Q: What is the target, and where does the binder sit?

A: It is the UPF0291 protein EUBELI_00985 from Lachnospira eligens, or possibly one domain of it. A 94-residue minibinder lays two helices against a helical surface of hydrophobic and basic residues, and pairs a short strand with a target strand.

Q: The target sequence is: MVTEKTLERINELYHKSKAEGLTDAELAEQKQLRADYVKAFRENLRGQLESIKIKNPDGSLIDVKARHDEKMKRLAEEQAEKGN

The starting binder is: SELEKRVKIIDELADLFYETVEAFLDIIVSIEKLIKSLPKLKDEHGGDEIDDLDDAAYDFANSFVNAAKIFLKTARKIFKNLGLEMLTKEEQNQ

Computed backbone of the complex, before any changes:
């Protein structure tokens, strides 16, 4: 929702910049909106990654993050064991 | 057996999916750090060249945003073709 308005304004400022240029205030707004958009996407993508599950035909769920975390824990334990 | 092969393939795809999204996130974070540094550089060097770099950095970041969206869509399709459903947090509650 905030992302839609942010993207719409970014597009408006882009087209204005190509037709007539931006004021200093509009340039500052453009840079802030761009940063906000990329950050919002990153935060959403991280949230998706951490919550996505894969459903098997039998209804059971694979927790993608939990599986990865367990793999990384096992690898760290193996590395520590070899270092001894 | 074919069941053992299927389980292994699904496990590898889930891991590859996770690692690929992590890579997108790492790249996006790095570009955000670059963009965040540009105001200081502009204060030191003057405006027009830094504004062009800011435009280019945003375009680069946005390209990875778009690539990540396509990757998520493609991953969902791949899992679906294997008889699996990729569920968001919201979809898990339906």
């Amino acid at each position: 929702m905030v992302t839609e308005k942010t993207l719409e304004r970014i597009n408006e400022l882009y087209h204005k910049s190509k037709a007539e240029g931006l004021t200093d205030a509009e340039l500052a707004e453009q840079k802030q909106l761009r940063a906000d958009y990329v950050k919002a996407f990153r935060e959403n993508l991280r949230g998706q990654l951490e919550s996505i599950k894969i459903k098997n035909p039998d209804g059971s769920l694979i927790d993608v993050k939990a599986r990865h975390d367990e793999k990384m824990k096992r690898l760290a334990e193996e590395q520590a064991e070899k270092g001894n | 057996s074919e069941l053992e092969k299927r389980v292994k393939i699904i496990d590898e795809l889930a891991d590859l999916f996770y690692e690929t999204v992590e890579a997108f996130l790492d790249i996006i974070v790095s570009i955000e750090k670059l963009i965040k540094s540009l105001p200081k550089l502009k204060d030191e060097h003057g405006g027009d060249e830094i504004d062009d770099l800011d435009d280019a950095a945003y375009d680069f970041a946005n390209s990875f945003v778009n690539a990540a969206k396509i990757f998520l869509k493609t991953a969902r399709k791949i899992f679906k073709n294997l008889g699996l459903e990729m569920l968001t947090k919201e979809e898990q509650n339906q």

How is each mutant judged?

A: Against the template, meaning the best design so far. All structures and outcomes are computational, so a prediction decides each comparison, with no assay behind it.

Q: Binder P39, in helix 1, has no steady target contact. True or false: P39E is predicted to bind less tightly than the template.

A: False; it is predicted to bind more tightly. E39 rests against target K31, and an acid probably suits that positive neighbour. Removing proline may also steady the helix. P39E joins the template.

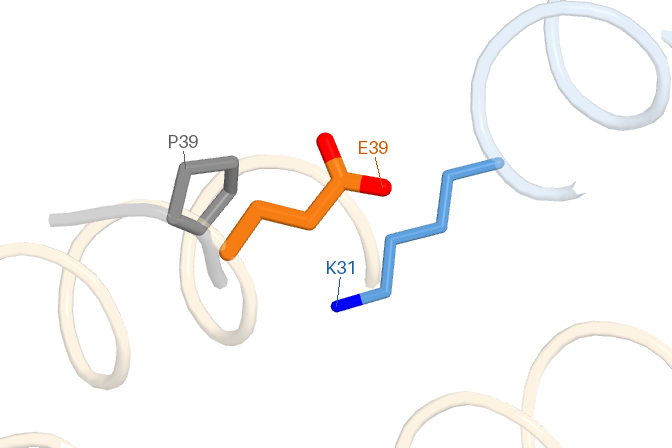
P39E beside target K31, with the old side chain gray, the new one orange and target residues blue. In every panel, a dashed line is a polar contact in that particular model; the text counts only contacts that most of the models share.

Q: Binder E22, in helix 1, forms a salt bridge with target R46. What is the expected affinity change for E22Q?

A: None to speak of. Q22 gives up the bridge and leans on target L49, which may compensate. The template keeps E22.

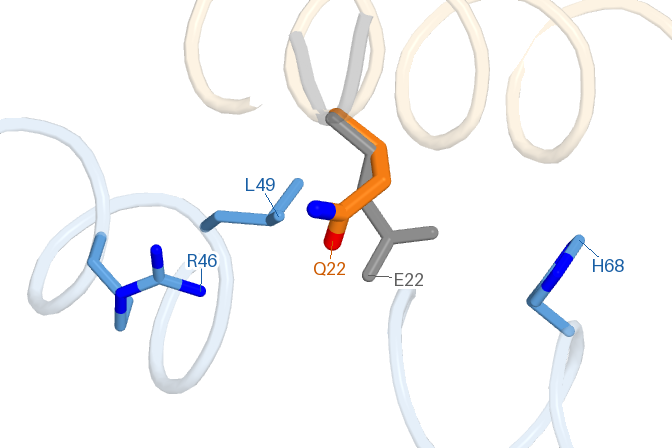
E22Q with target R46, L49 and H68.

Q: In helix 1, binder R6 has no steady contact, Y18 lies against target L49, V64, K65 and H68, and E22 pairs with target R46. Binder Y58, in helix 2, meets target I10, R34 and V38. After R6V, Y18E, E22F and Y58F, how well does it bind?

A: Far less well, by prediction. E18 makes polar contacts with target H68 and K71 but leaves L49 and K65. Binder F22 trades its salt bridge for target L49 and H68, while F58 keeps its neighbours and V6 stays free. Losing the Y18 ring is a plausible cause, though no mutation is isolated.

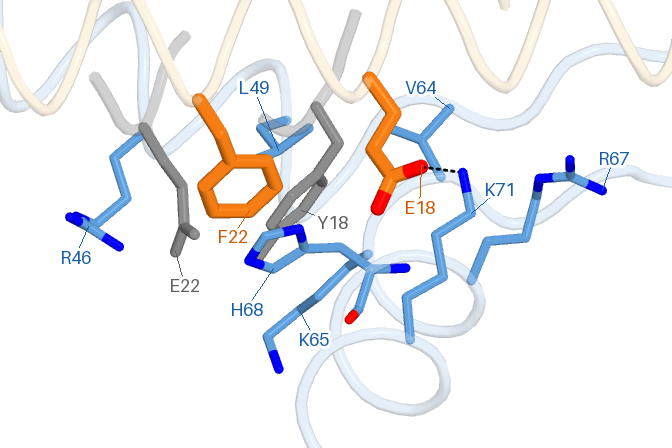
Y18E and E22F with target R46, L49, V64, K65, H68 and K71.

Q: Binder K89, in helix 3, sits against target S51. Rank K89Y against the template: which binds more strongly?

A: Neither; the predictions look equivalent. Y89 only grazes S51, suggesting that this contact matters little. K89 stays.

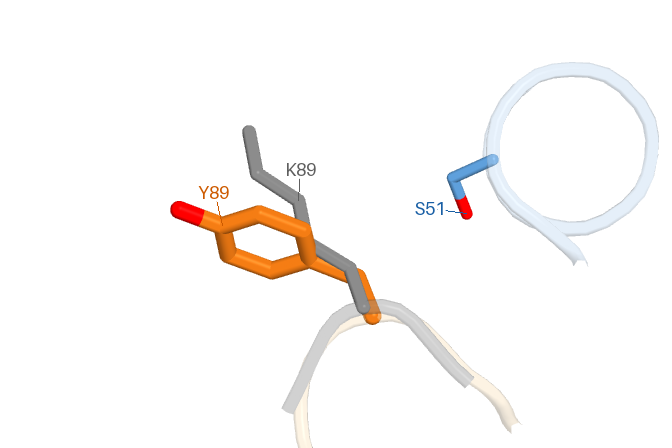
K89Y beside target S51.

Q: In helix 2, binder D51 pairs with target K31, Y58 meets target I10, R34 and V38, and V65 touches target Y37 and F41. Binder E85, in the strand, bonds backbone to backbone with target K55. How should the D51Q, Y58S, V65M and E85N mutant rank?

A: Level with the template in predicted binding, so it is not kept. Q51 loses the salt bridge, S58 hydrogen-bonds to target R34, M65 adds target V38, and N85 retains the backbone bond. New bridges from binder D52 and D55 to target K18 may help offset the losses.

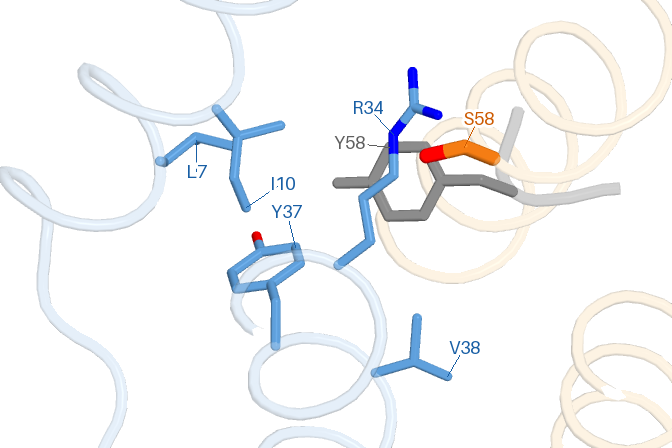
Y58S with target L7, I10, R34, Y37 and V38.

Q: Binder L72, in helix 2, contacts target L45. True or false: L72Q is predicted to bind less tightly.

A: False; modelled binding is roughly equal. Q72 still reaches L45 and hydrogen-bonds to target Q48, perhaps making up for its greater polarity. The template is unchanged.

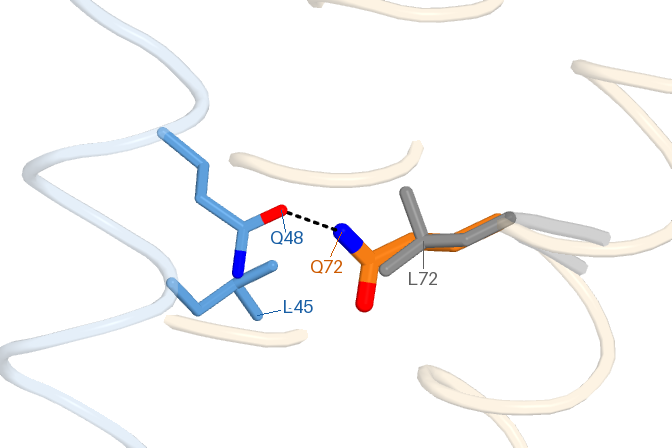
L72Q with target L45 and Q48.

Q: In helix 2, binder D51 pairs with target K31, N62 brushes target Y37, and F79 covers target I54. Binder L87, in the strand, bonds to the backbone of target K53 and touches K55. What affinity change is expected for D51E, N62W, F79V and L87E?

A: A large decrease. The binder cannot be placed reliably, so its new contacts are unknown. F79V and L87E may strip hydrophobic support from the paired strands, but any of the four could contribute.

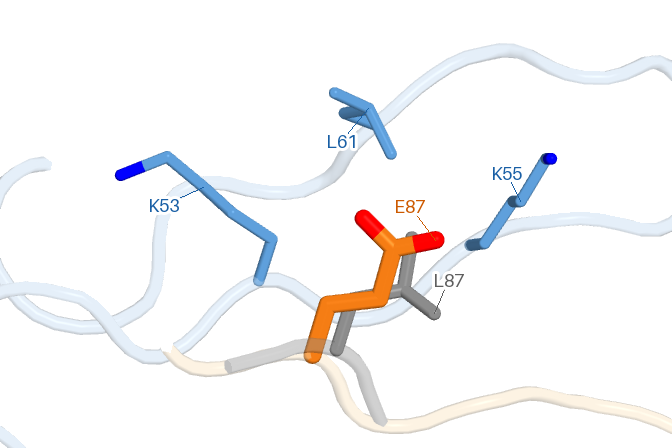
L87E with target K53, K55 and L61.

Q: Binder F17, in helix 1, touches target I52 and V64, and L72 touches target L45. In the loop before the binder's strand, G83 skims target K55 and P57, while L84 meets target I54 and N56. After F17L, L72S, G83F and L84Y, how well does it bind?

A: Much less well, the prediction suggests, and no trustworthy arrangement emerges. Shrinking two hydrophobic side chains while crowding the loop could explain it.

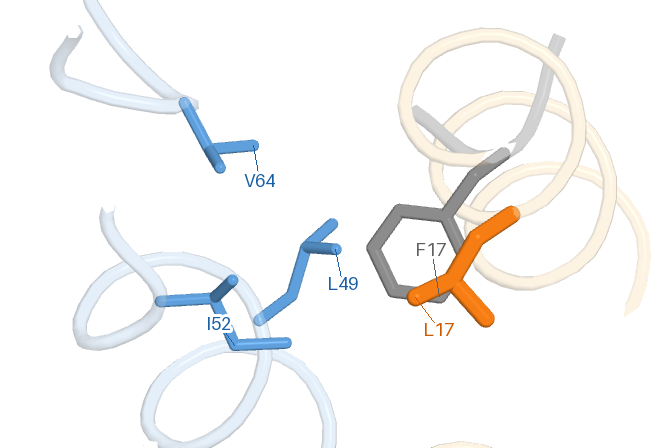
F17L with target L49, I52 and V64.

Q: Binder D15, in helix 1, hydrogen-bonds to target H68 and bridges to K71. Binder E39 and D51 both meet target K31, and A68, in helix 2, touches target F41. Which binds more strongly, the template or the D15Y, E39Q, D51L and A68G mutant?

A: The template, by a wide predicted margin. Y15 lies along target H68, K71 and M72 without the polar bonds. Binder Q39 and G68 hardly reach their partners, and L51 has none. Removing three acids that face lysines is a likely cost, though the effects cannot be separated.

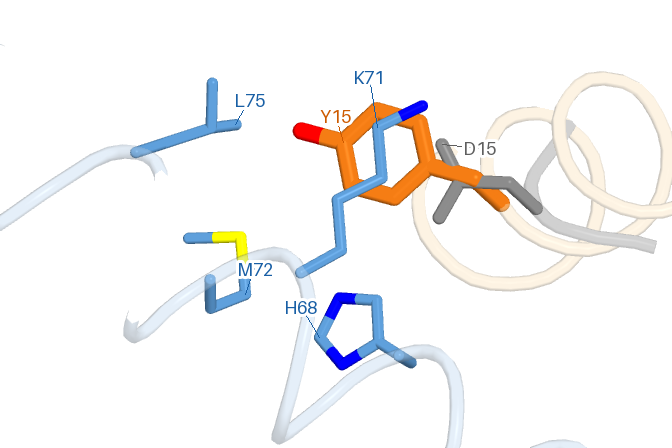
D15Y with target H68, K71, M72 and L75.

Q: Binder D54, in helix 2, only brushes target K31 and R34 in the template. How should D54W rank?

A: Far below the template in predicted binding, with no dependable placement. Such light contacts do not explain so large an effect. Perhaps tryptophan is too bulky here, or the acid's charge matters near those basic residues.

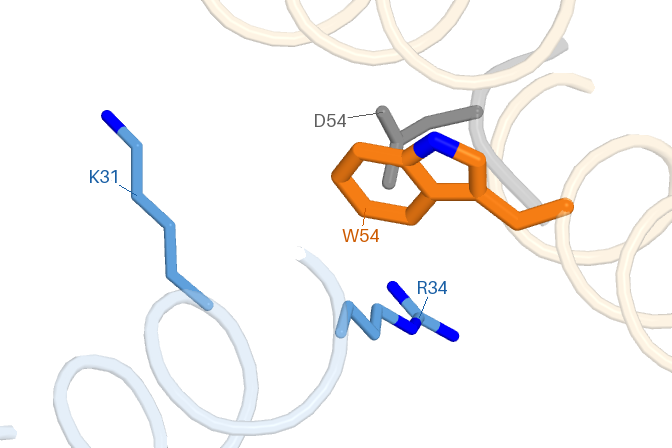
D54W with target K31 and R34.

Q: Binder E39 touches target K31, Y58 meets target I10, R34 and V38, L72 contacts target L45, and M86, in the strand, rests on target I52. True or false: E39S, Y58E, L72V and M86Q together weaken predicted binding.

A: True, and greatly. The modelled complex is too uncertain to read contacts from. Losing hydrophobic surface at three places at once may be the reason.

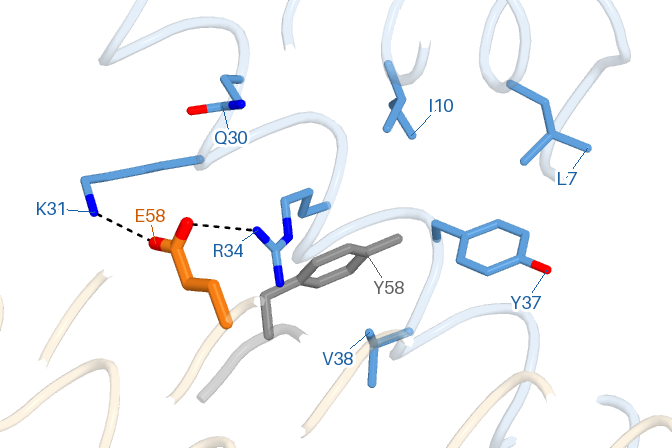
Y58E with target I10, R34, Y37 and V38 among its neighbours.

Q: Binder L72 still lies against target L45. What is the expected affinity change for L72W?

A: A slight increase. W72 spans target L45, Q48, L49 and I52, while binder F17 shifts from target I52 to L49. The large ring probably fills this hydrophobic patch more fully. L72W enters the template.

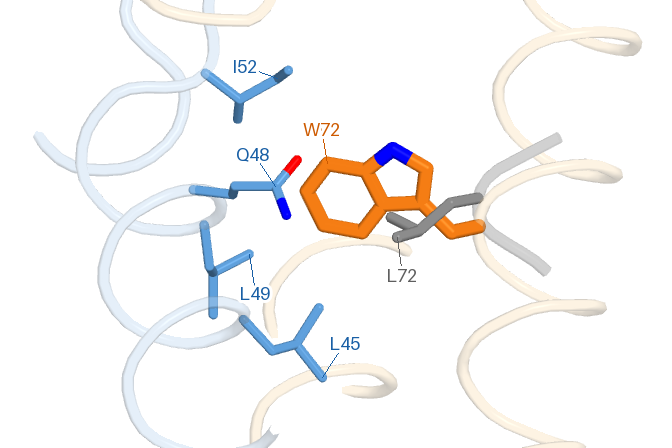
L72W with target L45, Q48, L49 and I52.

Q: Binder V7 and D43, in helix 1, and A61, in helix 2, lack steady contacts in the template. Its loop residue L84 meets target I54 and N56. After V7M, D43E, A61L and L84A, how well does it bind?

A: Probably a little better, as computed. M7 reaches target N56 and D58, and L61 meets target V38. Binder E43 stays free, and A84 only skims target I54 and K55. Binder L3 and I10 also settle against target P57. The added packing may outweigh what is lost, though no single mutation can take the credit. All four are carried forward.

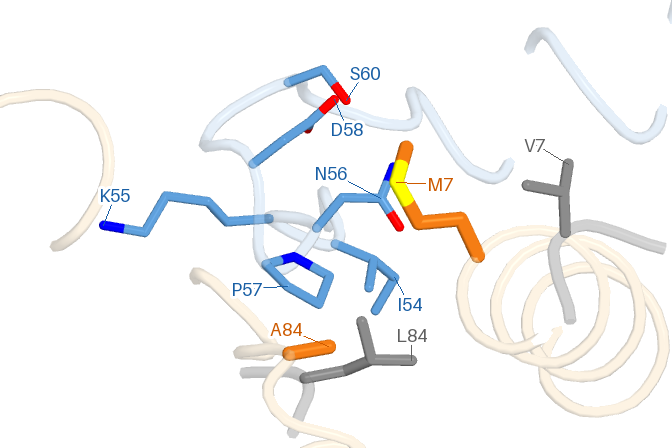
L84A and V7M with target I54, K55, N56, P57, D58 and S60.

Q: Binder A68 now only grazes target F41 and L45. Which binds more strongly, A68I or the template?

A: Neither; they look equivalent in the prediction. I68 sits firmly against both, but the binder loses the D51 bridge to target K31 and the W72 contact with target L49, possibly cancelling the gain. A68 stays.

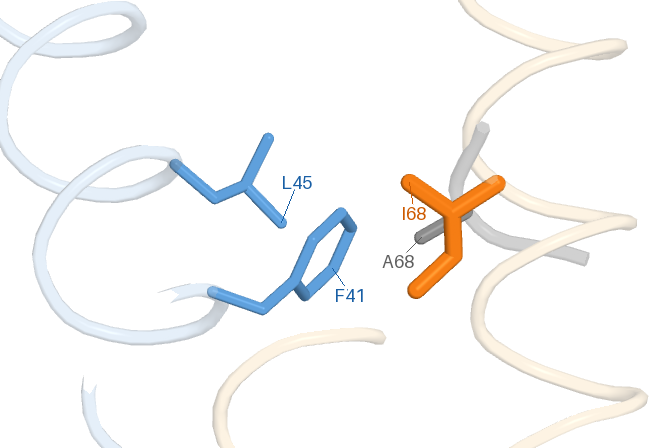
A68I with target F41 and L45.

Q: Which design is best overall?

A: The one carrying V7M, P39E, D43E, A61L, L72W and L84A. Its predicted binding is far better than the start's, and its interface is modelled with confidence.

Its sequence is: SELEKRMKIIDELADLFYETVEAFLDIIVSIEKLIKSLEKLKEEHGGDEIDDLDDAAYDFLNSFVNAAKIFWKTARKIFKNLGAEMLTKEEQNQ

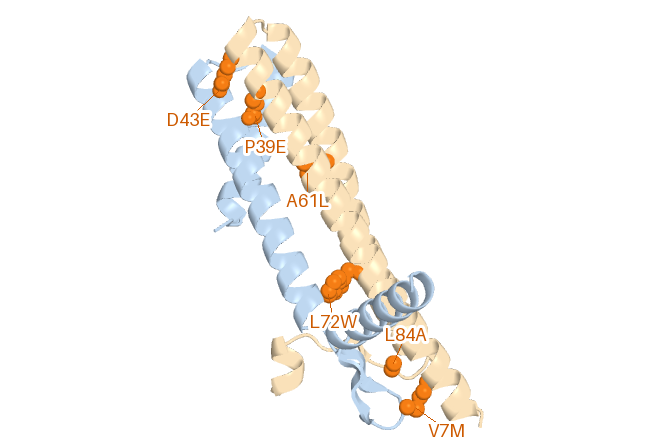
The final complex, with the target pale blue, the binder pale orange and side chains that differ from the start as orange spheres.

Q: What does this target want from a binder?

A: The predictions favor a hydrophobic core edged with acids. Binder F17, Y18, V21, L25, I28, L61, V65 and W72 cover target V38, F41, L45, L49 and I52. Tryptophan has a slight edge at binder position 72, although glutamine is tolerated. Binder F79, M86 and L87 flank the backbone pairing with target K53 and K55, and binder M7 reaches the turn beyond.

Binder D11, D15, E19, E32, D51 and D55 pair with the target's lysines and arginines, and glutamate is favored over proline at binder position 39. Not every bridge is needed, since mutants with glutamine at 22 or 51 hold level.

The predictions argue against tryptophan at binder position 54. Less certainly, because those mutations come in groups, they also disfavor replacing Y18 with an acid, removing several acids together, or thinning several hydrophobic contacts at once.